# An Antibody Fv on a Bacterial DUF2513 Domain-Containing Protein, Loop by Loop

The target is a bacterial DUF2513 domain-containing protein, and the binder is an antibody Fv made of a heavy chain (H:) and a light chain (L:). Residues are numbered sequentially along each chain shown.

Target sequence: MKRDMNLIRHLLAYVEEQPAGSIVQQVTVPDGTDGPTVGEHIDLMIERRLIEGDVVDVNAPAFVIQRLTWEGHDFLQAVQNDTVWQKILGKAKDLGGSMTLEIAKELGKKYLMEIAGV

Starting binder: VH: EVQLQQSGPELVKPGASVKVSCKASGYNIIYANIYWVKQNHGESLEWIAYIVPVKDKIFYNQKFQGKATVTLDKSSSTAFMHLNSLTSEDSAVYYCARITNRTNFWGQGTLVTVSA VL: QAVVTQESALTTSPGETVTLTCRSSTGAVTGDHYVNWVQEKPDHLFSGLIGVKNRRFPGVPARFSGSLTGDKAVLTITGAQTEDEAIYFCALEYDHQRVFGGGTKLTVL

No binding was measured for anything below; every structure and every effect is a computed prediction.

## CDR-H3 and its neighbours

The first step placed tyrosine in place of H:Arg102, in CDR-H3, and phenylalanine in place of L:Tyr34, in CDR-L1. H:Arg102 had formed a salt bridge with target Asp43, with a side-chain hydrogen bond to that residue's backbone, and had packed against target Ile46 and Asp54. L:Tyr34 had rested on target Val58 and Asn59. With both replacements in place, predicted binding deteriorated versus the current lead, so the starting design kept that role. The model gave no dependable placement for either new side chain. A likely contributor is charge: tyrosine is neutral and cannot form arginine's salt bridge with Asp43.

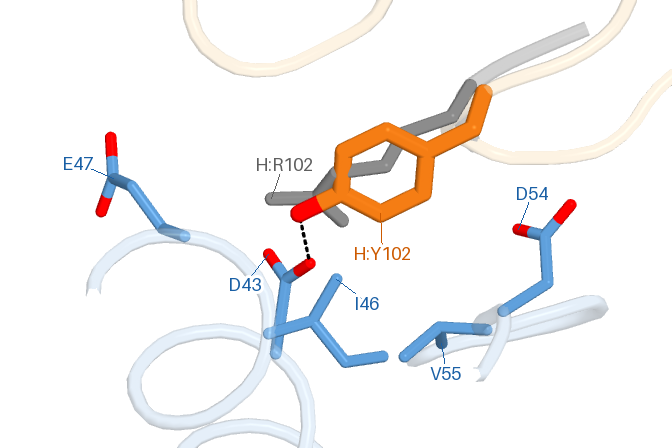
Tyrosine in place of H:Arg102, with the old side chain in gray, the new one in orange and target residues Asp43, Ile46, Glu47, Asp54 and Val55 in blue. Throughout, dashed lines are the polar contacts of just the one model drawn; the text counts only contacts that most of the models share.

The second step introduced isoleucine in place of H:Asn101, next door in CDR-H3, and tryptophan in place of L:Lys53, in CDR-L2. H:Asn101 had packed on target Val55 and paired with it backbone to backbone, while L:Lys53 had formed a salt bridge with target Glu40. Modified through these two replacements, the binder lost a large part of its predicted affinity, and the lead did not change. The new contacts could not be read with any confidence. Tryptophan carries no charge to offer Glu40, which may have been part of the cost.

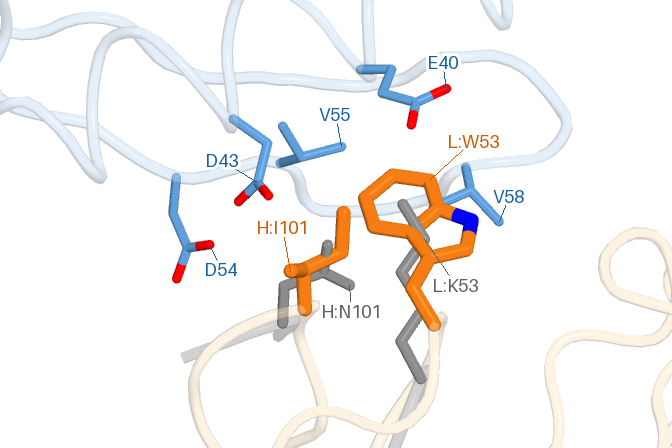
Isoleucine in place of H:Asn101 and tryptophan in place of L:Lys53, shown with target residues Glu40, Asp43, Asp54, Val55 and Val58.

The third step put proline in place of H:Asn33, in CDR-H1, and asparagine in place of H:Thr100, in CDR-H3. The side chain of H:Asn33 had hydrogen-bonded to the backbone of target Val56. H:Thr100 had hydrogen-bonded to target Asp54 and packed on both Asp54 and Val56. With these replacements applied, binding was presumably much reduced, and the starting design stayed in the lead. The modelled positions of both newcomers were too uncertain to interpret. Proline's side chain cannot hydrogen-bond as asparagine's did, which may explain some of the loss.

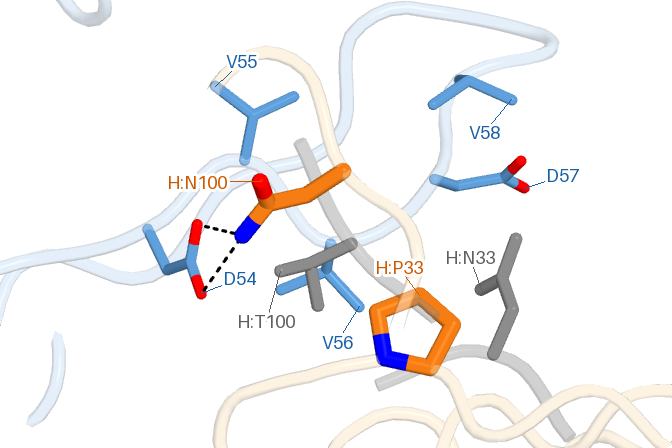
Proline in place of H:Asn33 and asparagine in place of H:Thr100, near target residues Asp54, Val55, Val56, Asp57 and Val58.

## The light-chain loops CDR-L1 and CDR-L2

The next step changed only the light chain: asparagine in place of L:Tyr34 and lysine in place of L:Arg55. The tyrosine had packed on target Val58 and Asn59; the arginine, in CDR-L2, had formed a salt bridge with target Asp43. Per the model, the pair probably impaired recognition of the target, and neither replacement was kept. L:Asn34 formed a hydrogen bond to Asn59, and L:Lys55 bridged to target Glu47 instead of Asp43. Elsewhere, H:Val52 lost its packing on Asp57, H:Val54 on Gln25 and L:His96 on Asn59. Asparagine is smaller and more polar than tyrosine, so the lost packing on Val58 may have outweighed the new hydrogen bond.

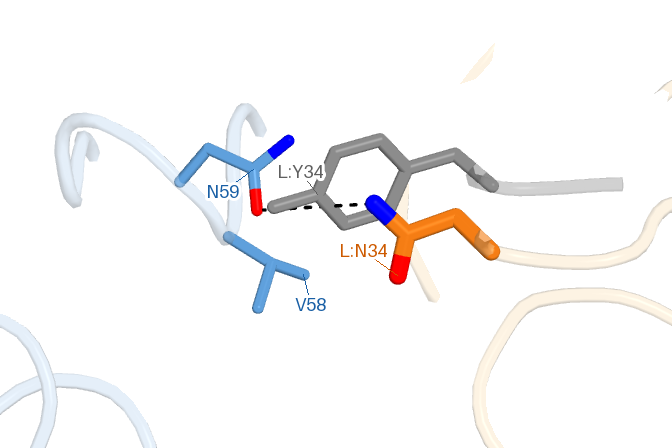
Asparagine in place of L:Tyr34, beside target residues Val58 and Asn59.

The same two positions were then changed differently, with phenylalanine in place of L:Tyr34 and histidine in place of L:Arg55. The original residues still had the contacts just described, since the lead was unchanged. The call on this pair, as a prediction: worse. L:Phe34 only grazed Asn59, and L:His55 held no lasting contact with the target. Histidine is a shorter side chain that is often uncharged, a plausible reason for the missing salt bridge with Asp43.

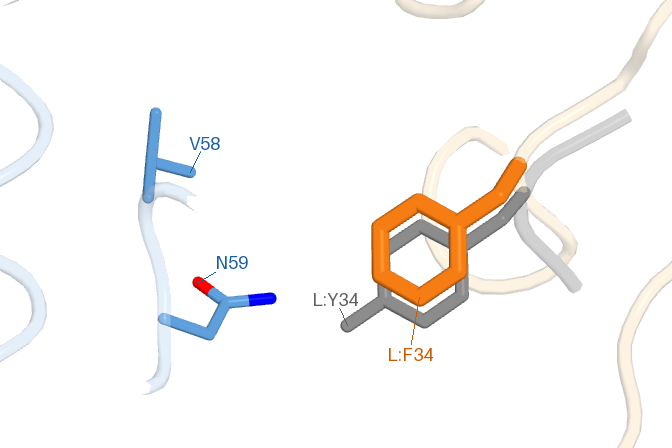
Phenylalanine in place of L:Tyr34, beside target residues Val58 and Asn59.

## CDR-H1 across from CDR-H3

Attention moved to the heavy chain, with tryptophan in place of H:Tyr31, in CDR-H1, and glycine in place of H:Thr100. H:Tyr31 had packed on target Ile23 and Val64, and H:Thr100 had its hydrogen bond and packing at Asp54, plus contact with Val56. With this pair, predicted binding deteriorated versus the current lead, which remained the starting design. H:Trp31 settled on target Gly53, Val64 and Gln66, leaving Ile23, while H:Gly100 made only marginal contact with Val55. Glycine has no side chain with which to replace threonine's hydrogen bond, a likely part of the loss.

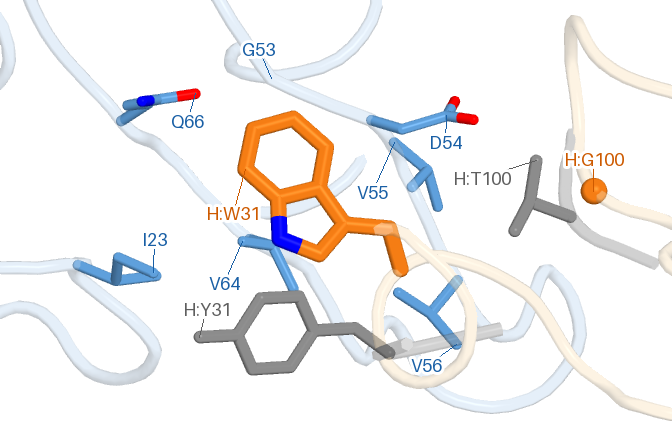
Tryptophan in place of H:Tyr31 and glycine in place of H:Thr100, with target residues Ile23, Gly53, Asp54, Val55, Val56, Val64 and Gln66.

Tryptophan in place of H:Tyr31 was tried again, now with methionine in place of H:Asn33. As before, the tyrosine had packed on Ile23 and Val64, and the asparagine's side chain had hydrogen-bonded to the backbone of Val56. The binder modified in this way fell in predicted affinity, and the lead stood. H:Trp31 packed on Val64 and Gln66, and H:Met33 packed on Val56. H:Lys55 gained a side-chain hydrogen bond to the backbone of Pro61, but H:Asn28 lost its hydrogen bond to Gln66, H:Val52 its packing on Asp57 and H:Val54 its packing on Val56. Methionine could supply apolar contact but not asparagine's hydrogen bond, which may have counted against it.

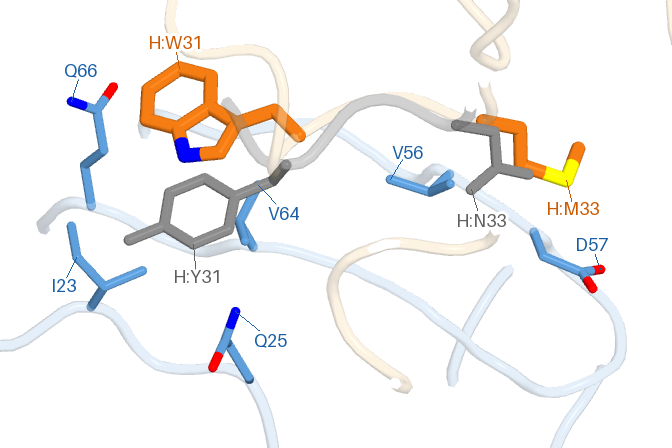
Tryptophan in place of H:Tyr31 and methionine in place of H:Asn33, with target residues Ile23, Gln25, Val56, Asp57, Val64 and Gln66.

The following step combined leucine in place of H:Thr100 with tyrosine in place of L:Lys53. The threonine was the residue hydrogen-bonded to Asp54, and the lysine the one in a salt bridge with Glu40. With both applied, binding to the target was presumably greatly reduced, so neither went forward. No reliable contacts could be assigned to the new side chains. Leucine cannot hydrogen-bond to Asp54 and tyrosine cannot pair its charge with Glu40; either loss could have contributed.

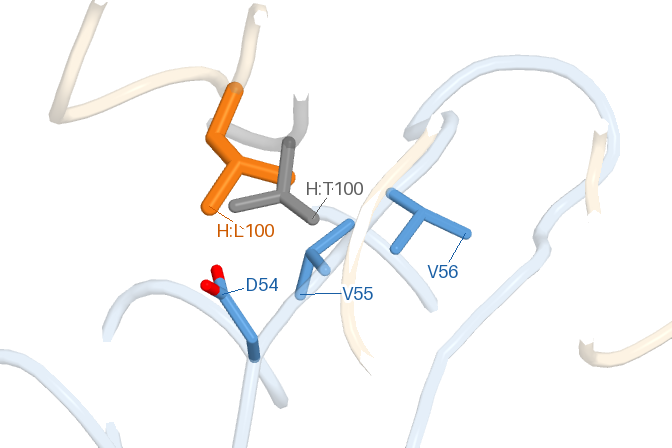
Leucine in place of H:Thr100, near target residues Asp54, Val55 and Val56.

Next came phenylalanine in place of H:Tyr31 and tyrosine in place of H:Asn101. The old H:Tyr31 packed on Ile23 and Val64; the old H:Asn101 packed on Val55 and paired with its backbone. Per the model, the two replacements together probably enhanced recognition of the target, and both were carried forward in a new current lead. H:Phe31 kept the same two contacts. H:Tyr101 kept the backbone pairing and packed on Asp43, Val55 and Val58. H:Asn33 now packed on Val56, and L:Arg55 added a salt bridge with Glu47. In exchange, H:Asn28 lost its hydrogen bond to Gln66, L:Tyr34 its packing on Asn59 and L:Val52 its packing on Val58. Tyrosine's larger aromatic side chain, covering more of the target than asparagine, is a reasonable explanation, although the step did not separate the two changes.

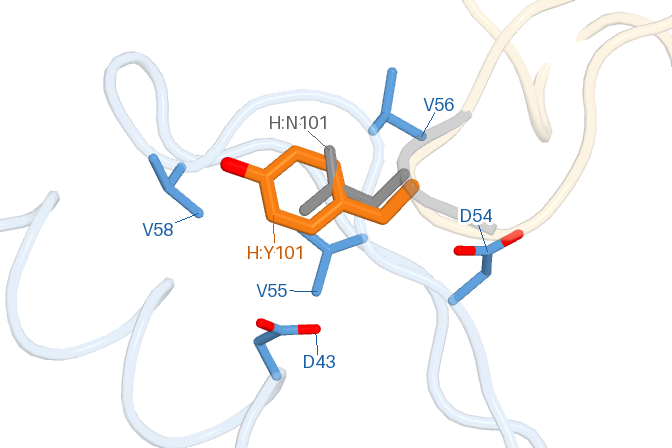
Tyrosine in place of H:Asn101, with target residues Asp43, Asp54, Val55, Val56 and Val58.

From this new lead, asparagine was placed in place of H:Phe31 and isoleucine in place of L:Arg55. The phenylalanine packed on Ile23 and Val64, and the arginine now bridged to both Asp43 and Glu47. The call, again only predicted: worse, with the lead retained. H:Asn31 kept Val64 but lost Ile23, and L:Ile55 found no stable partner. An uncharged isoleucine facing two acidic residues probably explains part of this.

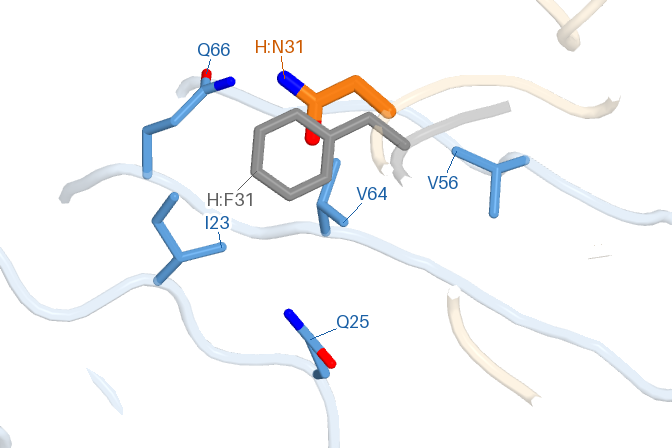
Asparagine in place of H:Phe31, with target residues Ile23, Gln25, Val56, Val64 and Gln66.

## The tip of CDR-H3

Two adjacent residues changed next: proline in place of H:Tyr101 and valine in place of H:Arg102. The tyrosine packed on Asp43, Val55 and Val58 and paired with Val55 through the backbone. The arginine held its salt bridge and side-chain hydrogen bond at Asp43, packed on Ile46 and Asp54, and hydrogen-bonded to Asp54 through its own backbone. Predicted binding deteriorated sharply versus the current lead, and both originals stayed. The model could not place the new residues convincingly. Valine has no charge to pair with Asp43, one probable source of the damage.

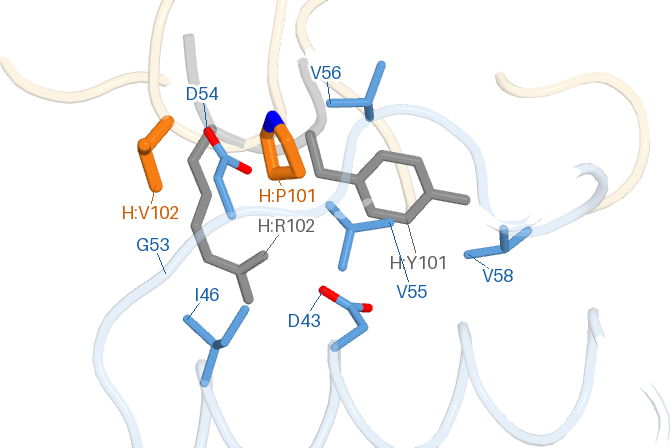
Proline in place of H:Tyr101 and valine in place of H:Arg102, laid onto the earlier design's pose, with target residues Asp43, Ile46, Gly53, Asp54, Val55, Val56 and Val58.

Glycine in place of H:Tyr101 was then paired with leucine in place of H:Asn104, farther along CDR-H3. H:Tyr101 had the contacts just listed, whereas H:Asn104 had no steady contact with the target. Through these replacements, the binder's predicted affinity fell by a wide margin, and the lead was untouched. The resulting arrangement was again too uncertain to read. Glycine offers none of tyrosine's aromatic surface, which may account for much of the drop.

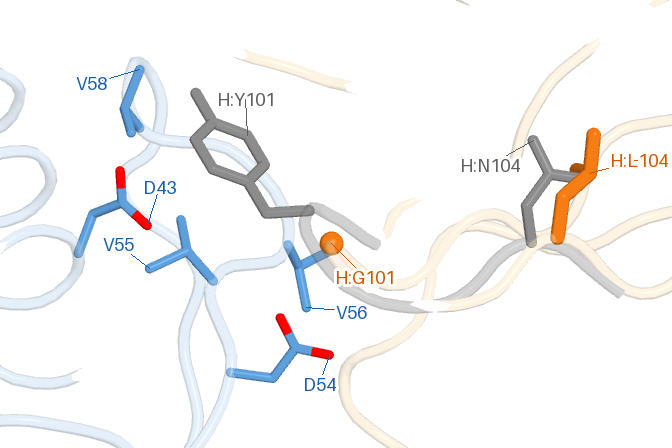
Glycine in place of H:Tyr101 and leucine in place of H:Asn104, laid onto the earlier design's pose, with target residues Asp43, Asp54, Val55, Val56 and Val58.

A further step tested leucine in place of H:Tyr101 together with methionine in place of L:Tyr34, which in this lead packed on Val58. With the pair applied, binding was presumably reduced, and neither was adopted. H:Leu101 kept the backbone pairing and the packing on Val55 and Val58 but lost Asp43, while L:Met34 had no steady contact. Both replacements removed an aromatic ring, so reduced surface coverage is a fair inference.

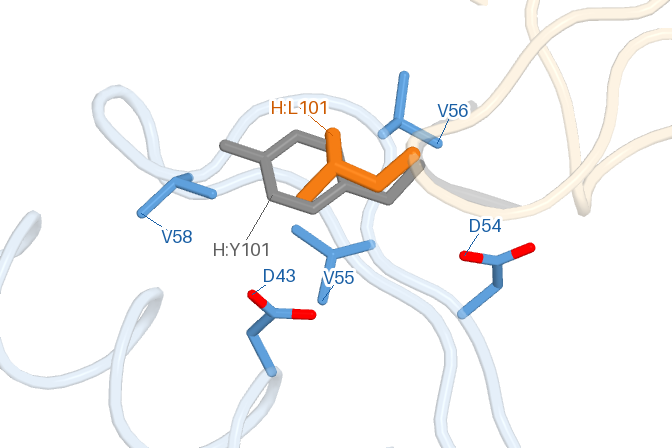
Leucine in place of H:Tyr101, with target residues Asp43, Asp54, Val55, Val56 and Val58.

## CDR-H2 and the loops around it

Glutamate went in place of H:Val54, in CDR-H2, and arginine in place of L:His96, in CDR-L3. H:Val54 packed on Gln25, and L:His96 made only slight contact with Asp57. Per the model, this pair probably enhanced recognition of the target, and both replacements joined the current lead. H:Glu54 packed on Ala62, while L:Arg96 showed no steady contact. H:Phe31 and H:Tyr101 gained packing on Val56, but H:Phe31 lost Ile23 and H:Lys55 lost Ala62. These mixed contacts do not clearly explain the gain.

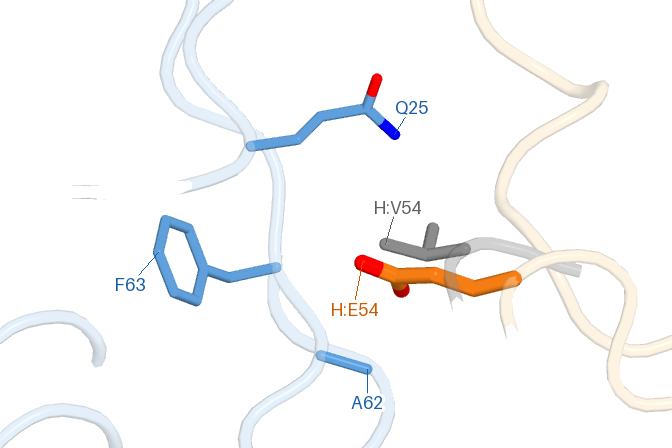
Glutamate in place of H:Val54, with target residues Gln25, Ala62 and Phe63.

Tyrosine in place of H:Phe31 and asparagine in place of H:Tyr101 followed, restoring the starting residues at both positions. In this lead the phenylalanine packed on Val56 and Val64, and the tyrosine on Asp43, Val55, Val56 and Val58, with its backbone pairing to Val55. The predicted call: much worse, and the lead held. H:Tyr31 packed on Ile23 and Val64, while H:Asn101 kept only Val55 and the backbone pairing. The side chain of H:Asn33 regained a hydrogen bond to the backbone of Val56, L:Tyr34 packed on Val58, and L:Glu93 hydrogen-bonded to Asn59. Those gains evidently did not compensate, perhaps because the smaller asparagine gave up so much packing.

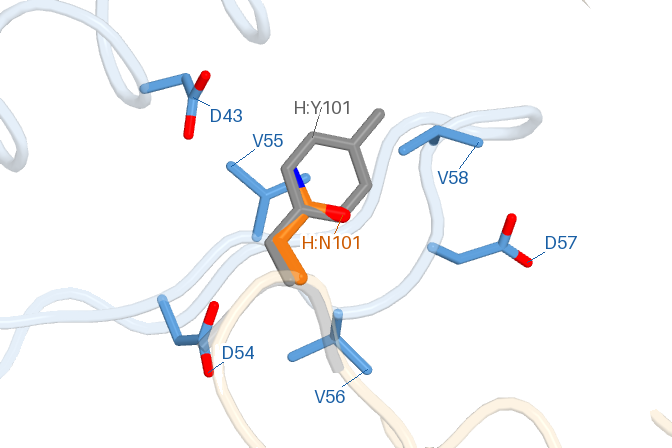
Asparagine in place of H:Tyr101, with target residues Asp43, Asp54, Val55, Val56, Asp57 and Val58.

Then alanine came in place of H:Asn33 and leucine in place of H:Glu54. H:Asn33 was only skimming Val56, and H:Glu54 packed on Ala62. With both in place, predicted binding improved over the current lead, and the two replacements were kept. H:Ala33 still made only faint contact with Val56, while H:Leu54 packed on Gln25 and Ala62. H:Phe31 regained Ile23, and H:Lys55 packed on Ala60 and hydrogen-bonded through its side chain to the backbone of Pro61. Packing on Val56 by H:Phe31, H:Thr100 and H:Tyr101 was lost. Leucine's apolar side chain probably suits Ala62 better than a charged glutamate.

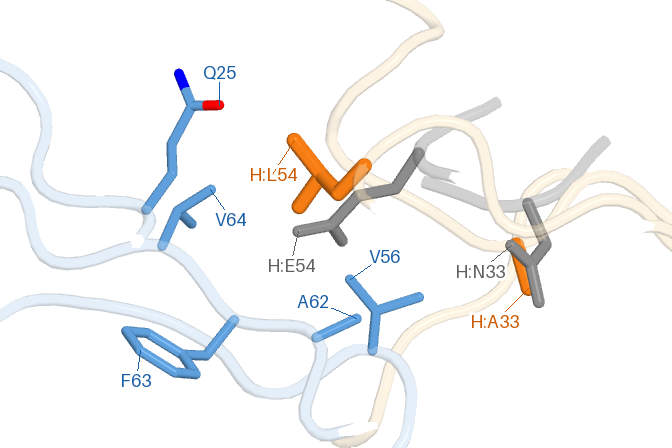
Alanine in place of H:Asn33 and leucine in place of H:Glu54, with target residues Gln25, Val56, Ala62, Phe63 and Val64.

This last lead was the best design overall, and it was predicted to bind far better than the start. It carried H:Phe31, H:Ala33, H:Leu54, H:Tyr101 and L:Arg96.

Best design: VH: EVQLQQSGPELVKPGASVKVSCKASGYNIIFAAIYWVKQNHGESLEWIAYIVPLKDKIFYNQKFQGKATVTLDKSSSTAFMHLNSLTSEDSAVYYCARITYRTNFWGQGTLVTVSA VL: QAVVTQESALTTSPGETVTLTCRSSTGAVTGDHYVNWVQEKPDHLFSGLIGVKNRRFPGVPARFSGSLTGDKAVLTITGAQTEDEAIYFCALEYDRQRVFGGGTKLTVL

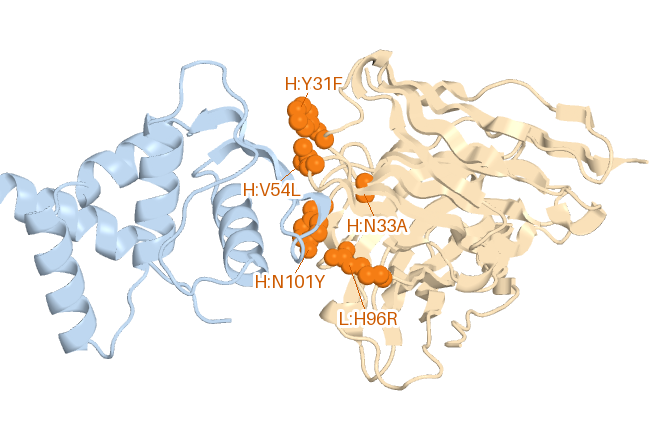
The whole final complex, with the target in pale blue, the binder in pale orange and the side chains that differ from the start as orange spheres.

## What this target wants from a binder

The predictions favor positive charge against the target's acidic residues. H:Arg102 at Asp43, L:Arg55 at Asp43 and Glu47, and L:Lys53 at Glu40 and Asp43 carried this part of the interface. Every uncharged or weakly charged replacement there fared worse, and so did lysine at L:55, though always alongside a second change. L:Arg96 formed a salt bridge with Asp57 in the best design's model, but its own effect was never isolated.

At H:101, the predictions favor a large aromatic side chain that packs on Asp43, Val55 and Val58 while the backbone pairs with Val55. Proline, glycine, leucine and asparagine all did worse than tyrosine, each in a pair. At L:34, tyrosine likewise outlasted phenylalanine, asparagine and methionine. H:Thr100, which hydrogen-bonded to Asp54, was best left alone: asparagine, glycine and leucine all came with losses.

Around Ile23, Gln25, Ala62 and Val64, apolar side chains are favored. Phenylalanine served well at H:31, where tryptophan and asparagine appeared in weaker designs. Leucine at H:54 was in the best design, although glutamate had also been part of an improvement, so that position seems tolerant. At H:33, small alanine was accepted once the asparagine's hydrogen bond had already gone, while proline and methionine had appeared in weaker designs.

What to avoid, on these predictions, is removing charge opposite Glu40, Asp43 and Glu47, or shrinking the side chain at H:101. Because every step changed two residues at once, these lessons are best held as well-supported tendencies, not as proven effects of single residues.